# Editing a minibinder against a PocR domain

The surface this binder covers combines an acidic strand and loop, a helix bearing hydrophobic side chains and a lysine, and neighbouring loops rich in polar and charged groups. It belongs to a PocR domain-containing protein from Desulfobacterales.

Target, possibly one domain of the full protein: MQLTDILPLEKWVEFEKDINSNYGLNAGVFDKDGNKVTQYANWGNRLCPVVKGNEKGRSAICAVANQNMLGQAKQTKQSVSEECDAGLVKFVSPIFVGDEFLGIASGCGRLLDTGEVDSFLINKLAGIDQEEVESLSSDINKITKGEVESVITYVEERINEIVSDFKK

Starting minibinder: GLSREERAAREQAERDAEIARLKPIADRLTALVEDRFGPDSIYVRPRMGKLMIKVIDPENAREIAAIANAFLAQQ

Predicted complex (target, then binder):
Amino acid sequence: MQLTDILPLEKWVEFEKDINSNYGLNAGVFDKDGNKVTQYANWGNRLCPVVKGNEKGRSAICAVANQNMLGQAKQTKQSVSEECDAGLVKFVSPIFVGDEFLGIASGCGRLLDTGEVDSFLINKLAGIDQEEVESLSSDINKITKGEVESVITYVEERINEIVSDFKK
Amino acid sequence: GLSREERAAREQAERDAEIARLKPIADRLTALVEDRFGPDSIYVRPRMGKLMIKVIDPENAREIAAIANAFLAQQ
Repeated sequence: MQLTDILPLEKWVEFEKDINSNYGLNAGVFDKDGNKVTQYANWGNRLCPVVKGNEKGRSAICAVANQNMLGQAKQTKQSVSEECDAGLVKFVSPIFVGDEFLGIASGCGRLLDTGEVDSFLINKLAGIDQEEVESLSSDINKITKGEVESVITYVEERINEIVSDFKK
Repeated sequence: GLSREERAAREQAERDAEIARLKPIADRLTALVEDRFGPDSIYVRPRMGKLMIKVIDPENAREIAAIANAFLAQQ
């Protein structure tokens, strides 16, 4: 069973748009193999498009976080939140129909109040100049752990509605 | 529940306690590896209640990982 079996692709795009517009996060829906289901690009900051647009940054930072957190969410059947190697918060919520894992919904790209962008590690993993990283990071929006929990609750409710409507 | 200010203060205190506990361990592991393989051979920092460890020197990655694993087993 694929994600496009339970909701049309254009509705997955609307779902990503809602996460981005309501919470200022980079939003994504990914299948069980970690492939983004939609072609819609959305950004909550100026840094992430540069990191993800850099092949080394995409593979070493963004894909690693996504793969690790997808695995955790699949195993536990629970949402998870962490900081990616760039230092930004990321959450992942699993999508199940019964016991079948279909993929994840994700949001990232804001900074915990206690967090900081790791310009050194971004430089080492992606080769992006630290001064450029710091400049692109100057206006990244903060988010509290409580606000992350609120986003996760919202996403889980939307997923539950999608799955419930499909099973009708 | 807690006010926004109370939640922020609790989160900062948790972060401060995490750094106080983990930073000395991170610094010892960093020194151990860098003394042998050179500066910037490993990157270790507290993150989300545990140590984040990245092996930077690709030529010695297997040996550095083994040293890091042995070190952590003793903590």

All structures and binding outcomes here are computational estimates, and none has been measured. Each mutant is compared with its parent, the best design up to that point. The binder has 75 residues, and every residue mentioned with a higher number is the target's.

## D40→E/I56→F

Problem: In the binder's loops, D40 forms a salt bridge with target K124, and I56 only grazes L121. What follows from a longer acid and an aromatic ring?

Solution: The mutant is expected to be a stronger binder and becomes the parent. E40 keeps the salt bridge and reaches F120, while F56 rests against L121 and K124. Fuller coverage of the target's hydrophobic helix probably helps, though neither edit can be credited alone.

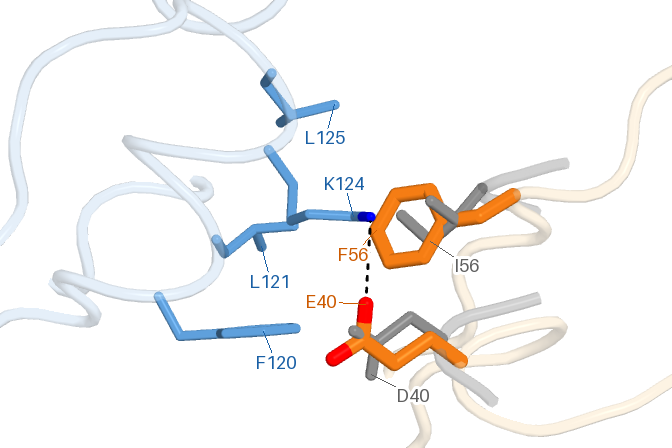
D40→E/I56→F beside target F120, L121, K124 and L125, with old side chains gray, new ones orange and target residues blue. The close-ups each come from a single predicted structure, whose polar contacts are dashed; only those that persist from model to model count as bonds in the text.

## R7→H/K54→H

Problem: R7, in the binder's first helix, has no steady target partner. K54, on its second strand, pairs with target D85 and touches L121. How do two histidines compare?

Solution: They are predicted to strengthen binding, and both are carried forward. H54 hydrogen-bonds to D85 and lies against L121 and L125. H7 makes no lasting contact, though binder E11 now meets T144. The ring at 54 may suit a spot where an acid borders leucines, but its effect is not isolated.

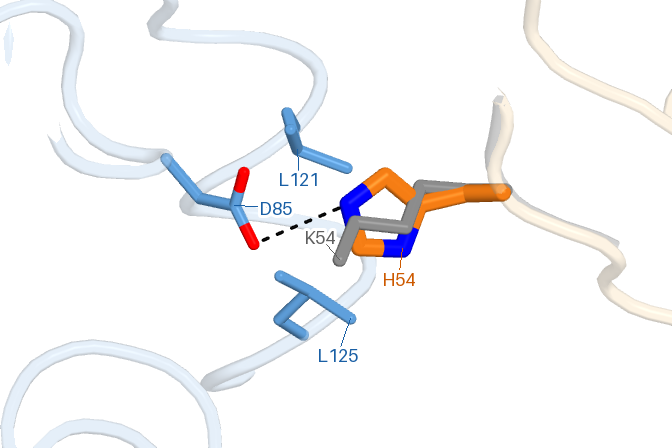
K54→H with target D85, L121 and L125.

## R4→A/Q12→R

Problem: On the first helix, R4 forms salt bridges with target D113 and E147 and leans on T144, while Q12 touches T114. What happens with alanine at 4 and arginine at 12?

Solution: This mutant comes out behind in the prediction, so the parent stays. A4 has no steady contact, and R12 simply keeps T114. Binder R15 gains a salt bridge to E83, but R47 loses its hydrogen bond to C84. The new arginine apparently cannot replace one that engages two acids.

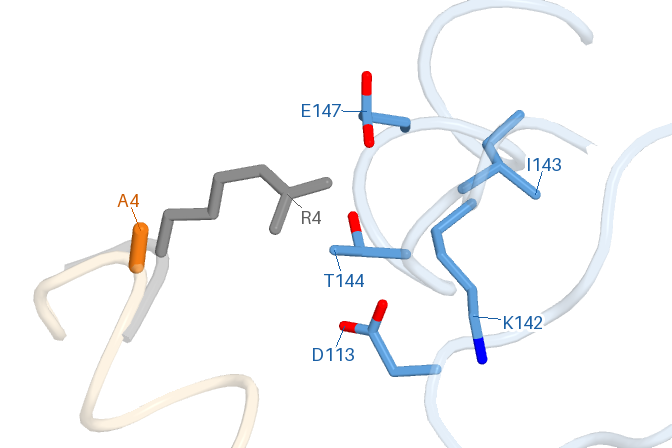
R4→A with target D113, T144 and E147.

## R4→P/A61→P

Problem: Prolines replace R4, the partner of target D113, T144 and E147, and A61, a second-helix residue with no regular target contact. How does the complex respond?

Solution: The edits are predicted to destabilize it greatly and are dropped. Neither proline engages the target, and E11 loses T144, although F56 gains L125. The missing salt bridges are a likely cost, and proline, which lacks a backbone NH, may also disturb either helix.

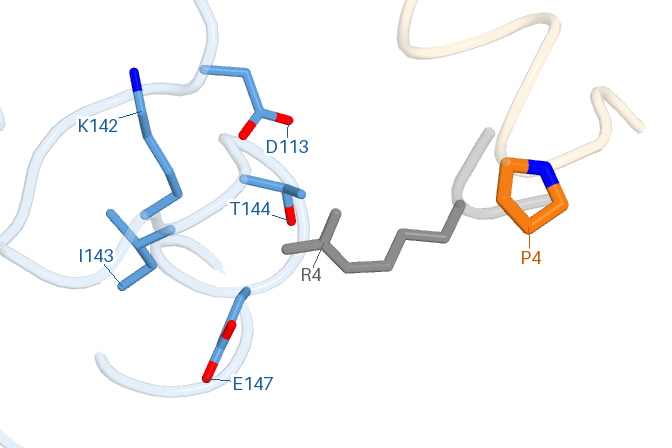
R4→P with target D113, T144 and E147.

## E11→M

Problem: E11, on the first helix, touches target T144 and K145 and hydrogen-bonds to the K145 backbone, but sits near the like charge of D113. What does a neutral methionine do here?

Solution: It is predicted to weaken binding sharply, and the parent is kept. M11 merely brushes K145, and R4 loses its hold on D113, T144 and E147. The backbone hydrogen bond probably positions this helix, and so is worth more than relief from charge repulsion.

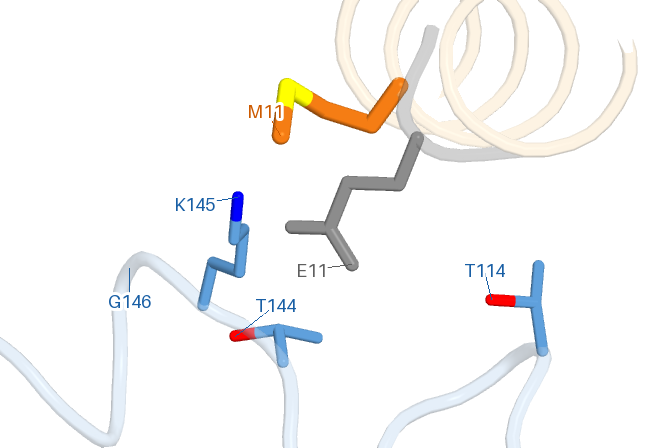
E11→M with target T114, T144, K145 and G146.

## R4→E/R47→Y

Problem: R4 pairs with target D113 and E147. R47, on the first strand, lies against E83, hydrogen-bonds to the C84 backbone and forms a salt bridge with D85. What if they become glutamate and tyrosine?

Solution: The mutant comes out far behind in the prediction and is set aside. It cannot be placed reliably on the target, so its contacts are unknown. Plausibly E4 repels the acids that R4 attracted, while Y47 has no charge to offer D85.

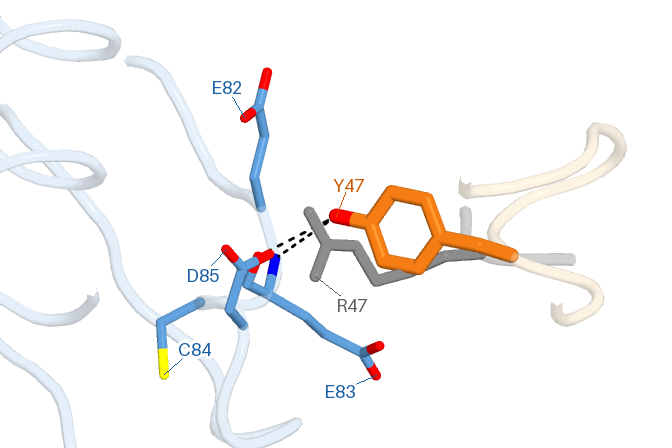
R47→Y with target E82, E83, C84 and D85.

## R47→P

Problem: Only R47 changes, at its site beside target E83, C84 and D85. How does proline fare there?

Solution: The mutant is expected to be a much weaker binder, so R47 stays. No dependable bound arrangement emerges. Proline can supply neither arginine's salt bridge nor its hydrogen bond, and it may distort the strand as well.

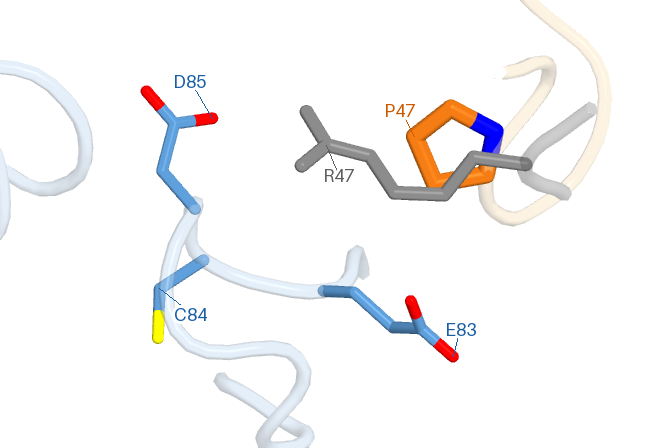
R47→P with target E83, C84 and D85.

## E11→L/F56→D

Problem: E11 bonds to the backbone of target K145, and in this parent F56 covers F120, L121 and K124. What comes of making the first hydrophobic and the second acidic?

Solution: The pair is predicted to weaken binding severely and is not kept. The binder's position is too uncertain to read contacts from. Leucine's side chain cannot hydrogen-bond, and aspartate would bring a charge to a hydrophobic patch, so either could be responsible.

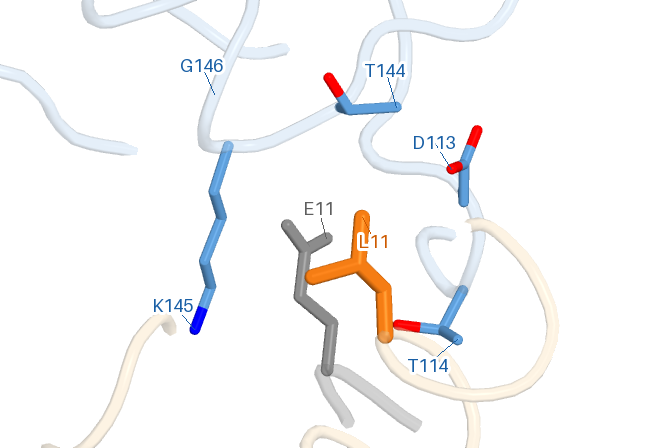
E11→L with target D113, T144 and K145.

## E11→D

Problem: E11 contacts target T144 and K145, with its charge close to D113. What happens when the acid is one carbon shorter?

Solution: The edit is predicted to stabilize the complex, giving a new parent. D11 keeps the hydrogen bond to the K145 backbone and no longer crowds D113. Binder H7 now touches T144, while R45 loses salt bridges to E116 and D118. The shorter acid seems to preserve the anchor with less repulsion.

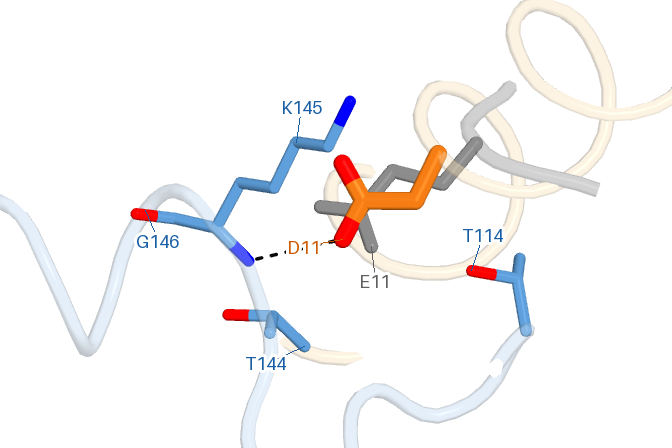
E11→D with target T114, T144, K145 and G146.

## R4→L/Q12→Y

Problem: R4 still bridges target D113 and E147, and Q12 rests on T114. How do leucine and tyrosine compare?

Solution: They come out far behind in the prediction and are discarded. Y12 keeps T114 and adds a hydrogen bond to the D113 backbone, but L4 finds no partner. D11 now lies near D113, and R47 trades its D85 salt bridge for a backbone hydrogen bond. The tyrosine's added contacts probably cannot offset the lost charge pairs.

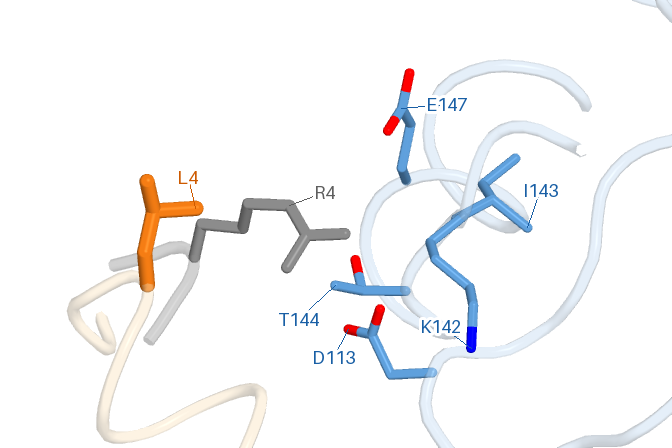
R4→L with target D113, T144 and E147.

## Q12→N

Problem: Q12 sits against target T114. What is the effect of shortening this amide?

Solution: It is predicted to weaken binding greatly, so Q12 remains. N12 still touches T114, and the local contacts do not explain the result. Farther off, R47 switches its salt bridge from D85 to D118, R15 pairs with E83, and E40 leaves F120, which may reflect a shift in how the binder sits.

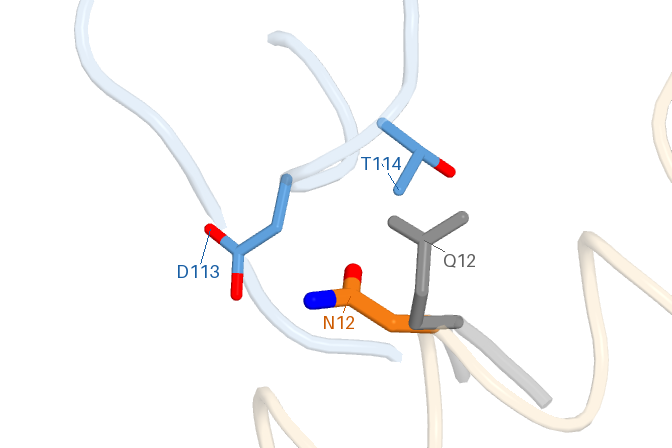
Q12→N with target D113 and T114.

## E40→K/Y43→F

Problem: E40 pairs with target K124 and touches F120. Y43, on the first strand, hydrogen-bonds to D118 and lies across F120 and L121. What follows from reversing the charge and removing the hydroxyl?

Solution: The mutant is expected to be a far weaker binder, and the parent stands. K40 has no steady contact, and F43 keeps F120 and L121 but loses D118, which pairs with binder R45 and R47 instead. Repulsion from K124 and the missing hydrogen bond may both contribute.

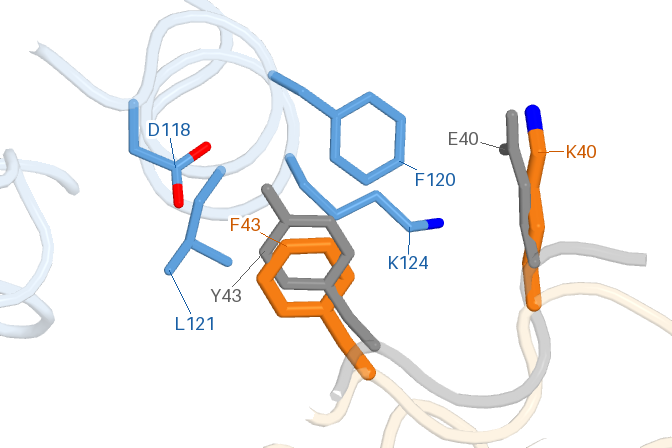
E40→K/Y43→F with target D118, F120, L121 and K124.

## H54→K/F56→I

Problem: H54 contacts target D85, L121 and L125, and F56 contacts L121 and K124. How do the starting residues perform in the current parent?

Solution: They come out behind in the prediction, so H54 and F56 are retained. K54 regains the D85 salt bridge and touches L121 but not L125, while I56 makes no steady contact. This suggests that covering the hydrophobic helix matters more than this particular charge pair.

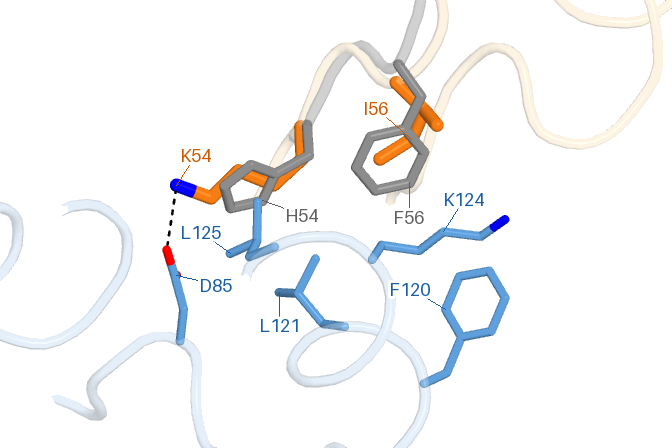
H54→K/F56→I with target D85, L121, K124 and L125.

## R4→K/D11→L

Problem: R4 engages target D113, T144 and E147, and D11 holds the K145 backbone. What do a different base and a hydrophobic side chain bring?

Solution: They are predicted to destabilize the complex severely and are not adopted. Neither new residue keeps a target contact, and binder H7, Q12 and E14 lose T144, T114 and K145, respectively. The first helix appears to disengage. With D11 also gone, it is unclear whether lysine alone could stand in for R4.

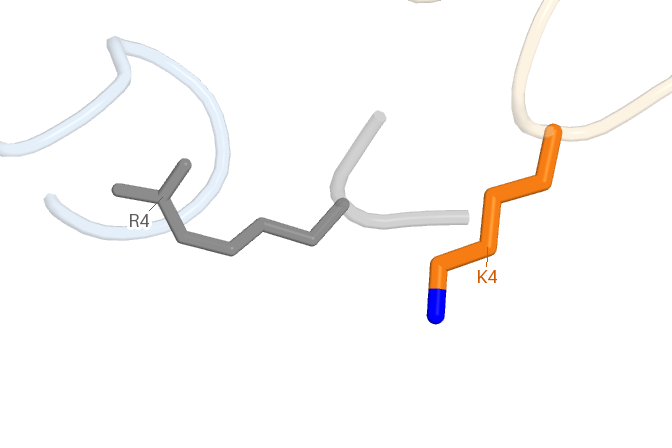
R4→K, with the parent superimposed on the mutant's pose.

## Y43→T/M48→S

Problem: Y43 spans target D118, F120 and L121, while M48, in a loop, lies along E82, E83 and K145. What happens with small hydroxyl-bearing side chains at both positions?

Solution: A much weaker binder is expected, and the parent is unchanged. T43 reaches only F120. S48 keeps E82 and hydrogen-bonds to the E83 backbone but loses K145, and binder M52 comes off L121. New polar contacts from R15 and R45 apparently do not make up for the reduced packing.

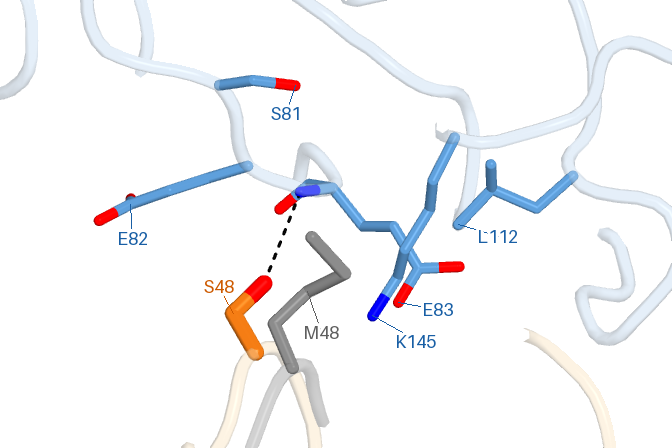
M48→S with target E82, E83 and K145.

## R47→Y

Problem: R47 contacts target E83, C84 and D85. What does tyrosine do here when R4 is left intact?

Solution: The edit is predicted to weaken binding greatly and is dropped. Y47 touches E83 and bonds to its backbone, but the links to C84 and D85 disappear, as does the hydrogen bond from D11 to K145. Together with the proline result, this suggests that the site favors arginine's charge and reach.

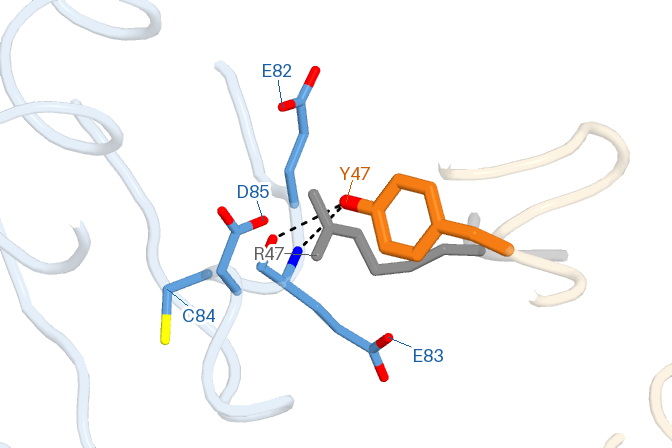
R47→Y beside target E82, E83, C84 and D85.

## What this target wants from a binder

The best design is the parent produced by E11→D. It carries R7→H/E11→D/D40→E/K54→H/I56→F and is expected to be a much stronger binder than the starting design, with a confidently modelled interface.

Final sequence: GLSREEHAARDQAERDAEIARLKPIADRLTALVEDRFGPESIYVRPRMGKLMIHVFDPENAREIAAIANAFLAQQ

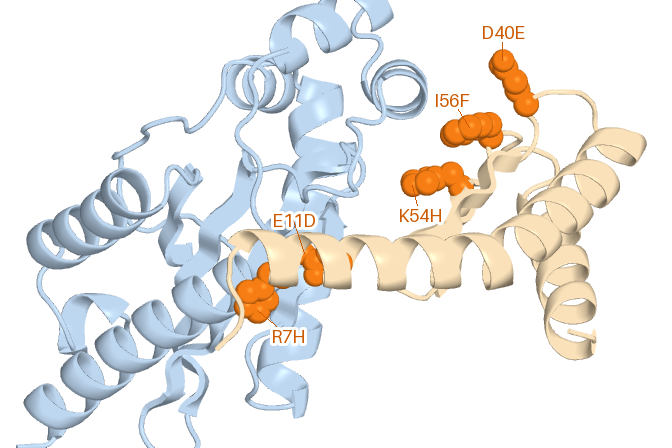
The whole final complex, with the target pale blue, the binder pale orange and side chains that differ from the start as orange spheres.

Against the target's acids, the predictions favor arginines: binder R47 at D85 and the C84 backbone, and R4 between D113 and E147. The case for R4 is less direct, since it changes only alongside other edits. Along the first helix, they favor a short acid at 11 to hold the K145 backbone and glutamine at 12 against T114.

Over the target's hydrophobic helix, they favor rings. Y43 and H54 combine packing with hydrogen bonds to D118 and D85, respectively, and F56 covers L121 and K124. An acid at 40 complements K124, and methionine at 48 packs along E82 and E83. These preferences all rest on paired edits.

The predictions argue against replacing either arginine, putting a hydrophobic residue at 11, shortening Q12, reversing the charge at 40, or trading the large packing residues for small polar ones. A newly gained hydrogen bond or salt bridge seldom appears to compensate for losing one of these anchors.